Biochemist: The target is a DUF4160 domain-containing protein from Cyanophyceae, possibly just one domain of it, and the binder is a nanobody.

Target: MPTIWREDGFEIRVNPNDHEPAHVHVFKSGGELKVQIQGDVSPLINWGMKDKDAAKACILVNKCRKQLLKAWEDIHG

Starting binder: QVQLVESGGGSVQAGGSLRLSCAASGRTSDDYIYAWFRQAPGKERENVAVIDGDGTSSYYAESVKGRFTISRDNAKNTVYLQMNSLKPEDTAVYYCAAVYMYSDDDDDNDEFDYWGQGTQVTVSS

Modelled complex:
């Protein structure tokens, strides 16, 4: 699962085997957050990410949404 | 230190609107993330909406998308939650919270750094 963005201790990755709707996996400190980027950004599944980190992650994903969507499209086709 | 004071809560019939305010004071800056949380009786507290300190990026819980809008007036250091098309399931105590965007992860605390006292929102059918 390639990392396509790093910022503030977050790693944002796109899984080549995942399907629509477009989403990313955000990692920090052993926690993982699945975040939809198709349309409005929204958290989908939280696997052990602290609430404060999840809030920061979603803000970061939203600020980078265009770049993340391009990476999704580049990887998926 | 940041102090947060909520206002604007109250009772409203289903379909109505309310606007919550969160006045921030103290060591505020554009580097704080602000959020609204809510807690209904017997339920876990849940995040409703988040906005960054400069007011340019925000997101919402799925249950409130299209009905709630978070915004910030930087000149007044105030964060708002405009709640439209209210439903009985929106009934809860609503809390304003803040966390420094660049805080490190070395503590055990999962909570936002600063919290207001909460304001009650009651939506009757």
């Amino acid at each position: 699962m390639p990392t396509i963005w790093r910022e503030d201790g977050f790693e944002i990755r796109v899984n080549p085997n995942d399907h629509e709707p477009a989403h990313v996996h955000v990692f920090k400190s052993g926690g993982e957050l699945k975040v939809q980027i198709q349309g409005d950004v929204s958290p989908l599944i939280n696997w052990g990410m602290k609430d404060k980190d999840a809030a920061k992650a979603c803000i970061l994903v939203n600020k980078c949404r265009k770049q993340l969507l391009k990476a999704w499209e580049d990887i998926h086709g | 230190q940041v102090q947060l004071v909520e206002s604007g809560g109250g009772s409203v019939q289903a379909g109505g609107s309310l606007r919550l305010s969160c006045a921030a004071s103290g060591r505020t800056s554009d580097d704080y993330i602000y959020a609204w949380f809510r807690q209904a009786p017997g339920k876990e507290r849940e995040n409703v909406a988040v906005i960054d300190g400069d007011g340019t990026s925000s997101y919402y819980a799925e249950s409130v998308k299209g009905r709630f809008t978070i915004s910030r007036d930087n000149a007044k250091n105030t964060v708002y939650l405009q709640m439209n098309s209210l439903k009985p399931e929106d009934t809860a105590v609503y809390y304003c919270a803040a966390v420094y965007m660049y805080s490190d992860d070395d503590d055990d605390n999962d909570e936002f750094d600063y919290w207001g006292q909460g304001t009650q929102v009651t939506v009757s059918s």

Where is the site?

Structural biologist: Every structure and outcome here is computed, and none comes from an assay. The site centres on the target's helical stretch from Asp51 to Lys63, where lysines flank hydrophobic Ala55, Cys58 and Ile59. Numbering runs sequentially along each chain, without an antibody scheme.

Biochemist: Call the best design so far the parent sequence. In the first trial, would E111D leave the binder binding any differently?

Structural biologist: No, essentially no differently, by prediction. In CDR3, Glu111 grazes target Lys52, while the shorter aspartate sits near the like-charged target Asp51. Only improvements are carried forward, so the parent sequence stands.

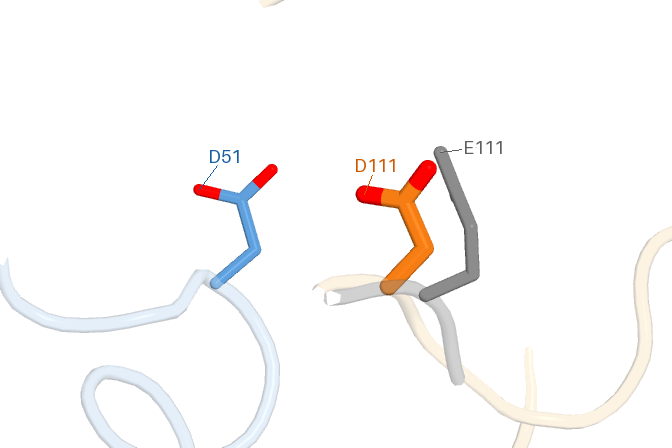
E111D beside target Asp51, with the old side chain gray, the new one orange and target residues blue. Only one of the repeated predictions is pictured each time, with dashes for its possible hydrogen bonds; the discussion ignores those that don't recur across predictions.

Biochemist: Were the binder to carry T56S, how would it fare?

Structural biologist: It is predicted to match the parent sequence. Neither side chain at this CDR2 position keeps a lasting contact with the target.

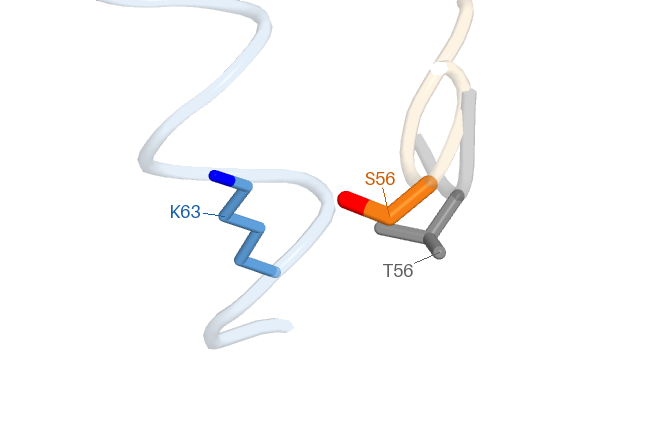
T56S with target Lys63.

Biochemist: How does Y100F look for binding?

Structural biologist: Unremarkable, with predicted binding unchanged. The backbone hydrogen bond from CDR3's Tyr100 to target Lys56 fades to a light touch, while binder Asp105 gains a salt bridge to target Lys52, perhaps compensating.

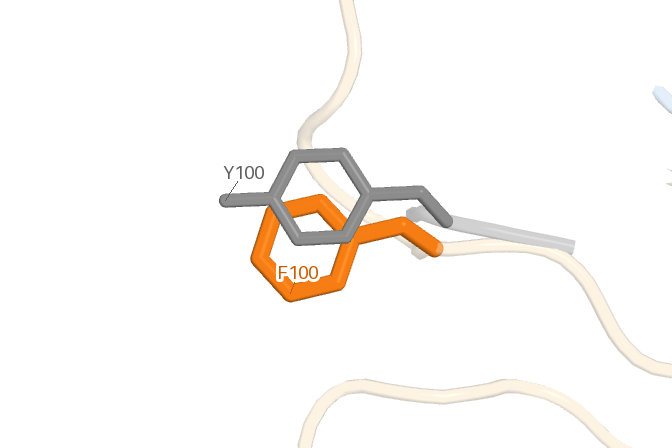
Close-up of Y100F.

Biochemist: Would D110Y+F112V compromise the binder's hold?

Structural biologist: Yes, the predicted hold weakens. In CDR3, Asp110 rests against target Lys50, and Phe112 against target Asp51, Lys52 and Ala55. The edited binder cannot be placed reliably, so its contacts are unknown, and neither edit can take the blame alone.

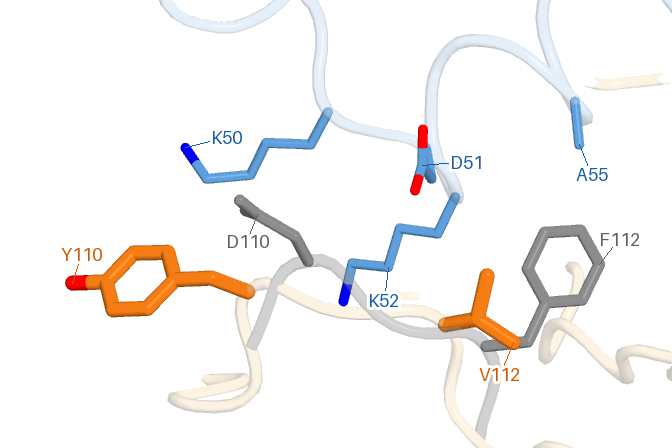
D110Y+F112V with target Lys50, Asp51, Lys52 and Ala55.

Biochemist: Could V99L give a tighter hold?

Structural biologist: No, the computed hold stays similar. Valine and leucine at this CDR3 position both lie against target Lys52 and Lys56, so the extra carbon reaches nothing new.

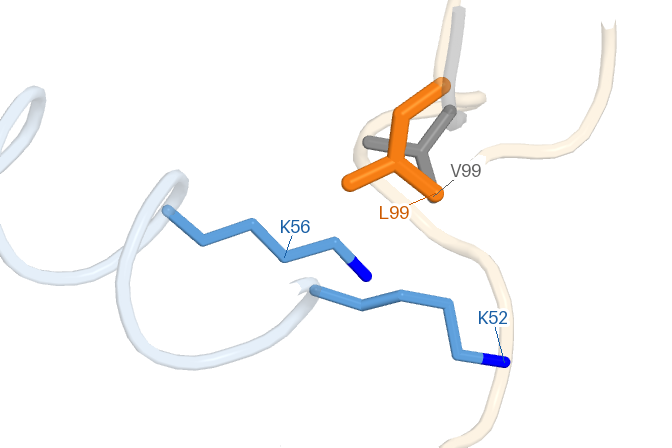
V99L with target Lys52 and Lys56.

Biochemist: Would F112S make it bind any differently?

Structural biologist: Essentially no differently in the prediction, though the binder shifts. Serine replaces the ring's packing with a hydrogen bond to target Lys52. Binder Ile33 and Tyr59 gain contacts on the helix while binder Asp52 and Ser57 lose some, which may even out.

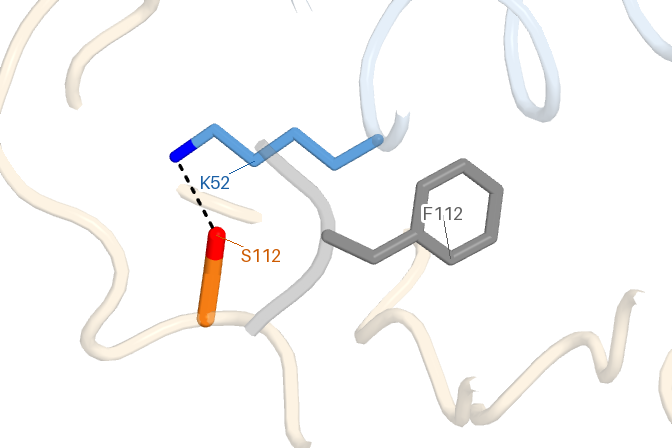
F112S with target Lys52, the old binder overlaid on the new pose.

Biochemist: How would the binder fare with N109Q?

Structural biologist: I expect it to be on par with the parent sequence. This CDR3 position keeps its backbone hydrogen bond to target Lys52, which plausibly needs no particular side chain. Binder Ser57 loses its bond to target Asn62 at no evident cost.

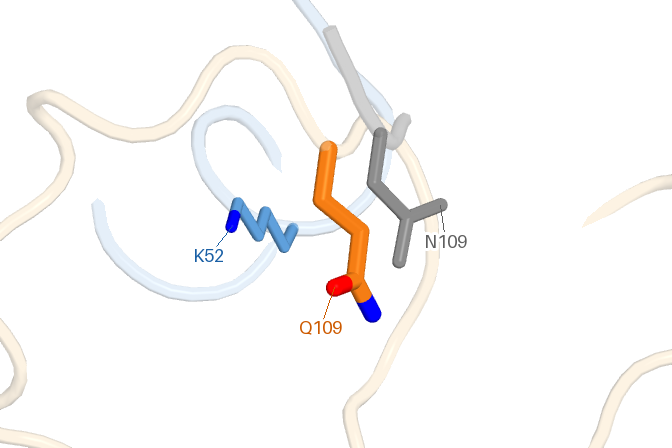
N109Q with target Lys52.

Biochemist: How does D110E look?

Structural biologist: Unremarkable; modelled binding is unchanged. Both acids lie against target Lys50, preserving a negative charge beside a positive one.

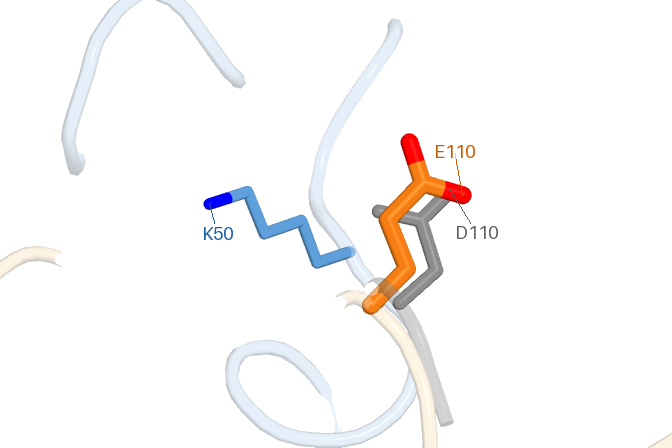
D110E with target Lys50.

Biochemist: Would I33L+E111D compromise the hold?

Structural biologist: Unlikely; the predicted hold tightens, and both edits enter the parent sequence. In CDR1, Ile33 meets only target Lys56, whereas leucine, branching farther from the backbone, also reaches target Ala55 and Ile59. Binder Asp111 again sits near target Asp51, and framework Glu62 and Lys65 gain hydrogen bonds to target Ser42 and the Asp40 backbone. Since E111D alone is neutral, leucine probably drives the gain.

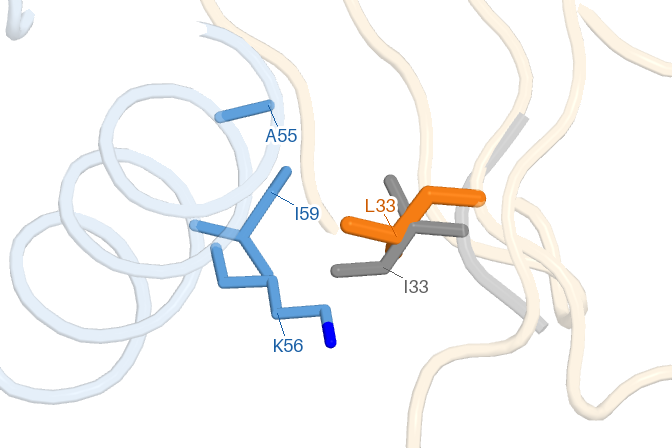
I33L with target Ala55, Lys56 and Ile59.

Biochemist: Could Y59I tighten the hold?

Structural biologist: Yes, the computed hold is tighter, and the edit is kept. CDR2's Tyr59 contacts target Pro43, Ala55, Cys58 and Ile59. Isoleucine retains the last two and trades the others for target Val41 and Asn62. A compact aliphatic group may suit this largely nonpolar patch, although binder Ser58 loses its backbone hydrogen bond to target Asn62.

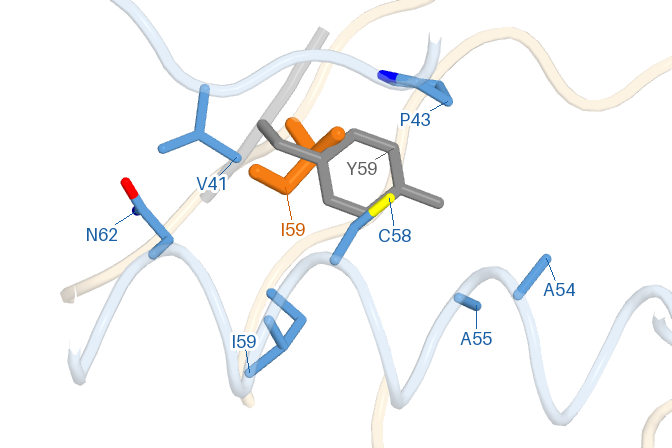
Y59I with target Val41, Pro43, Ala55, Cys58, Ile59 and Asn62.

Biochemist: With S57Y, would it bind any differently from this parent sequence?

Structural biologist: Yes, more weakly, by prediction. CDR2's Ser57 hydrogen-bonds to target Asn62. Tyrosine instead bonds to the target's Val41 backbone and covers its Val41, Cys58, Ile59 and Asn62. The binder's own Ile59 loses target Val41 and Asn62, suggesting that the two side chains compete for one patch.

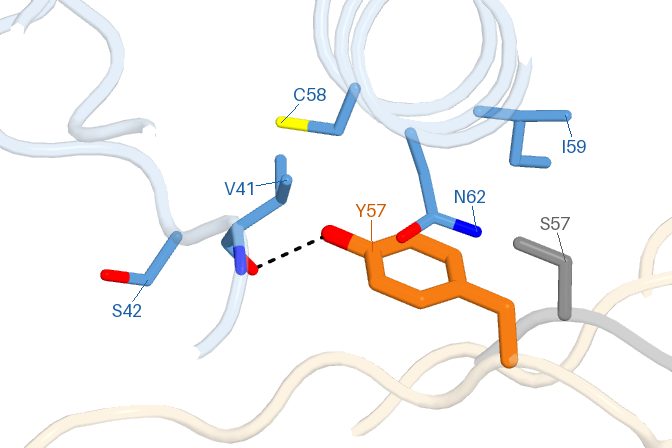
S57Y with target Val41, Ser42, Cys58, Ile59 and Asn62.

Biochemist: Were the binder to carry D52W, how would it fare?

Structural biologist: It is predicted to fare worse. CDR2's Asp52 touches target Ile59 and forms a salt bridge with target Lys63. Tryptophan touches both but cannot pair charges. F112S loses that bridge without penalty, in a shifted pose, so bulk may matter too.

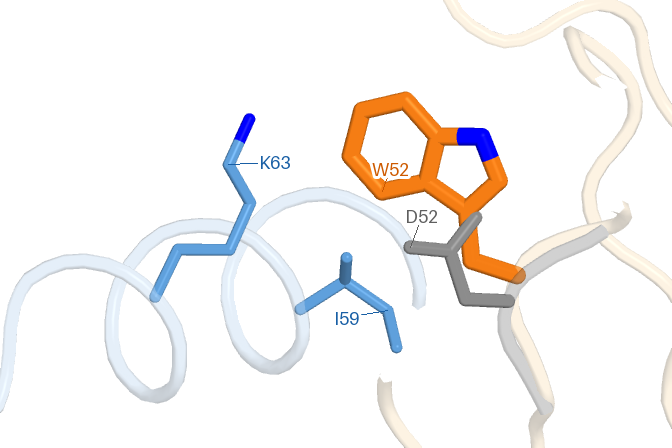
D52W with target Ile59 and Lys63.

Biochemist: How does N109W look for binding?

Structural biologist: Unremarkable, with no computed change. The backbone bond to target Lys52 survives even this large ring. Binder Ser103 loses its hydrogen bond to target Lys56, and binder Asp105 its salt bridge to target Lys28, so those links seem dispensable here.

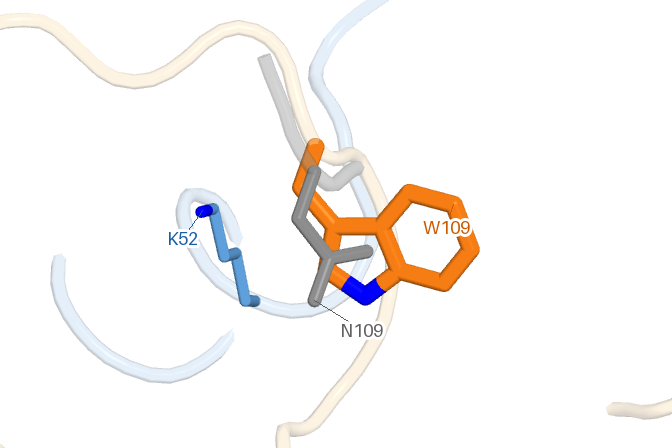
N109W with target Lys52.

Biochemist: Would D111Y compromise the hold?

Structural biologist: Yes, it is expected to. Tyrosine removes the like charge near target Asp51 and only brushes target Lys52. Relieving repulsion ought to help, so the contacts don't explain this result.

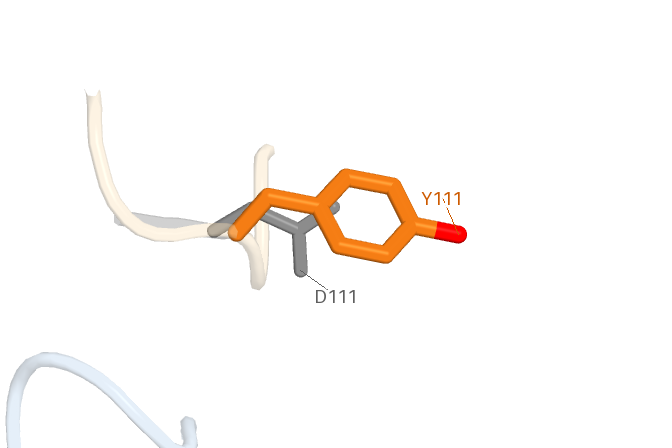
Close-up of D111Y.

Biochemist: Could S57G give a tighter hold?

Structural biologist: No, the modelled hold stays similar. Glycine gives up serine's hydrogen bond and just skims target Ile59 and Asn62. Taken with S57Y, this suggests that smallness matters more here than that bond.

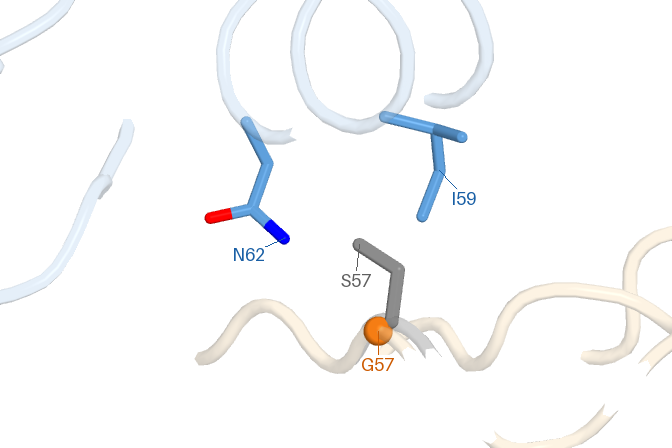
S57G with target Ile59 and Asn62.

Biochemist: Would L33V change how it binds?

Structural biologist: Essentially not, in predicted strength. Valine keeps target Ile59 but no longer reaches target Ala55 or Lys56. Leucine's wider reach thus seems unnecessary in this parent sequence, which cautions against crediting it for the whole earlier gain.

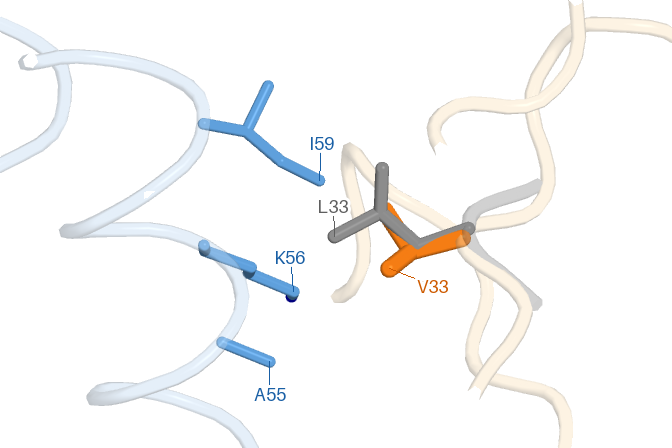
L33V with target Ala55, Lys56 and Ile59.

Biochemist: How would the binder fare with D52E?

Structural biologist: Better, the prediction says, and the edit joins the parent sequence. Glutamate keeps both the contact with target Ile59 and the salt bridge to target Lys63, and its extra methylene may let the charges meet more comfortably. Elsewhere, binder Phe112 gains target Asp51, while binder Val99 loses target Lys56.

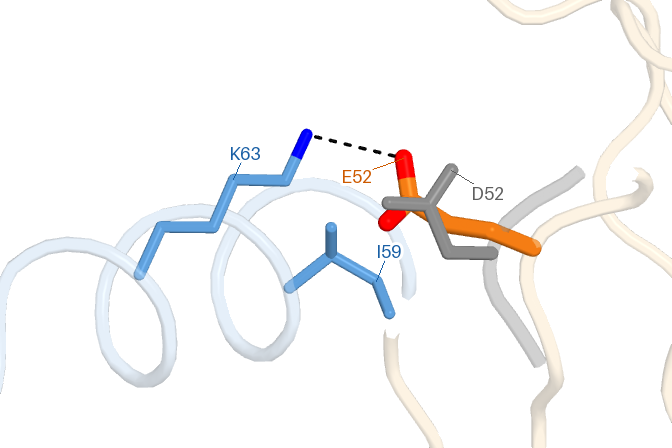
D52E with target Ile59 and Lys63.

Biochemist: How does I59Y look?

Structural biologist: Unremarkable, with predicted binding unchanged, so isoleucine stays. Tyrosine swaps target Val41 and Asn62 back for Pro43 and Ala55. Binder Ser58 regains its backbone bond to target Asn62, while binder Tyr100 loses its own to target Lys56. Isoleucine's earlier advantage apparently depends on the surrounding sequence.

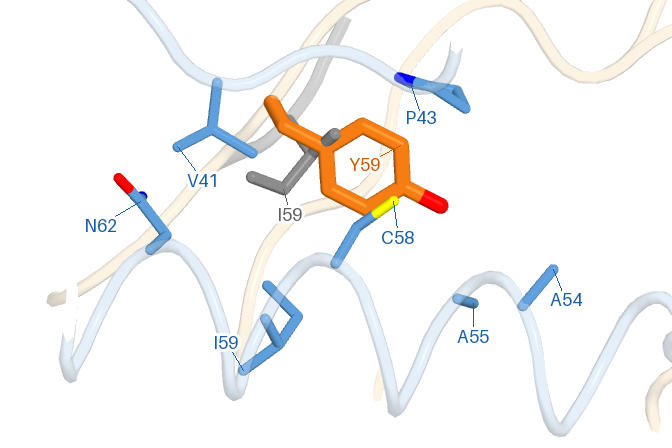
I59Y with target Val41, Pro43, Ala55, Cys58, Ile59 and Asn62.

Biochemist: Which design is best overall?

Structural biologist: The one carrying I33L+D52E+Y59I+E111D. It is predicted to bind far better than the start, with moderate confidence in its interface.

Final binder: QVQLVESGGGSVQAGGSLRLSCAASGRTSDDYLYAWFRQAPGKERENVAVIEGDGTSSIYAESVKGRFTISRDNAKNTVYLQMNSLKPEDTAVYYCAAVYMYSDDDDDNDDFDYWGQGTQVTVSS

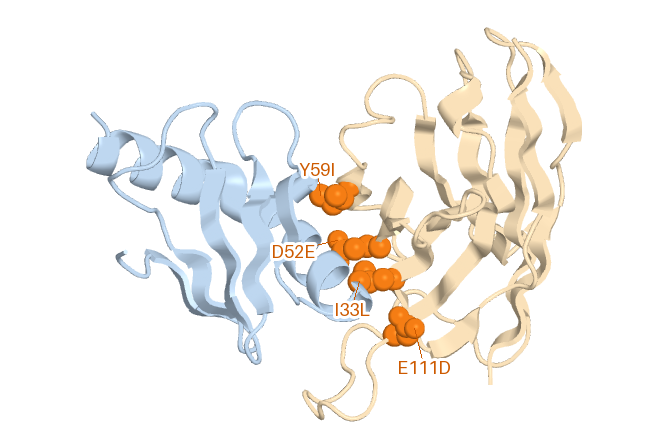
The final complex, target pale blue and binder pale orange, with side chains that differ from the start as orange spheres.

Biochemist: What does this target want from a binder?

Structural biologist: The predictions favor aliphatic side chains at binder positions 33 and 59, against the target's patch around Ala55, Cys58 and Ile59. Leucine and isoleucine respectively serve well, though valine at 33 and tyrosine at 59 can match them in some backgrounds. They also favor an acid at binder 52, preferably glutamate, facing target Lys63, and a small residue at binder 57.

CDR3 lies along target Lys50, Lys52 and Lys56, partly through backbone bonds, and tolerates many edits without gaining from them. The edits to avoid, by prediction, are bulky aromatics at binder 52, 57 and 111, and the pair D110Y+F112V.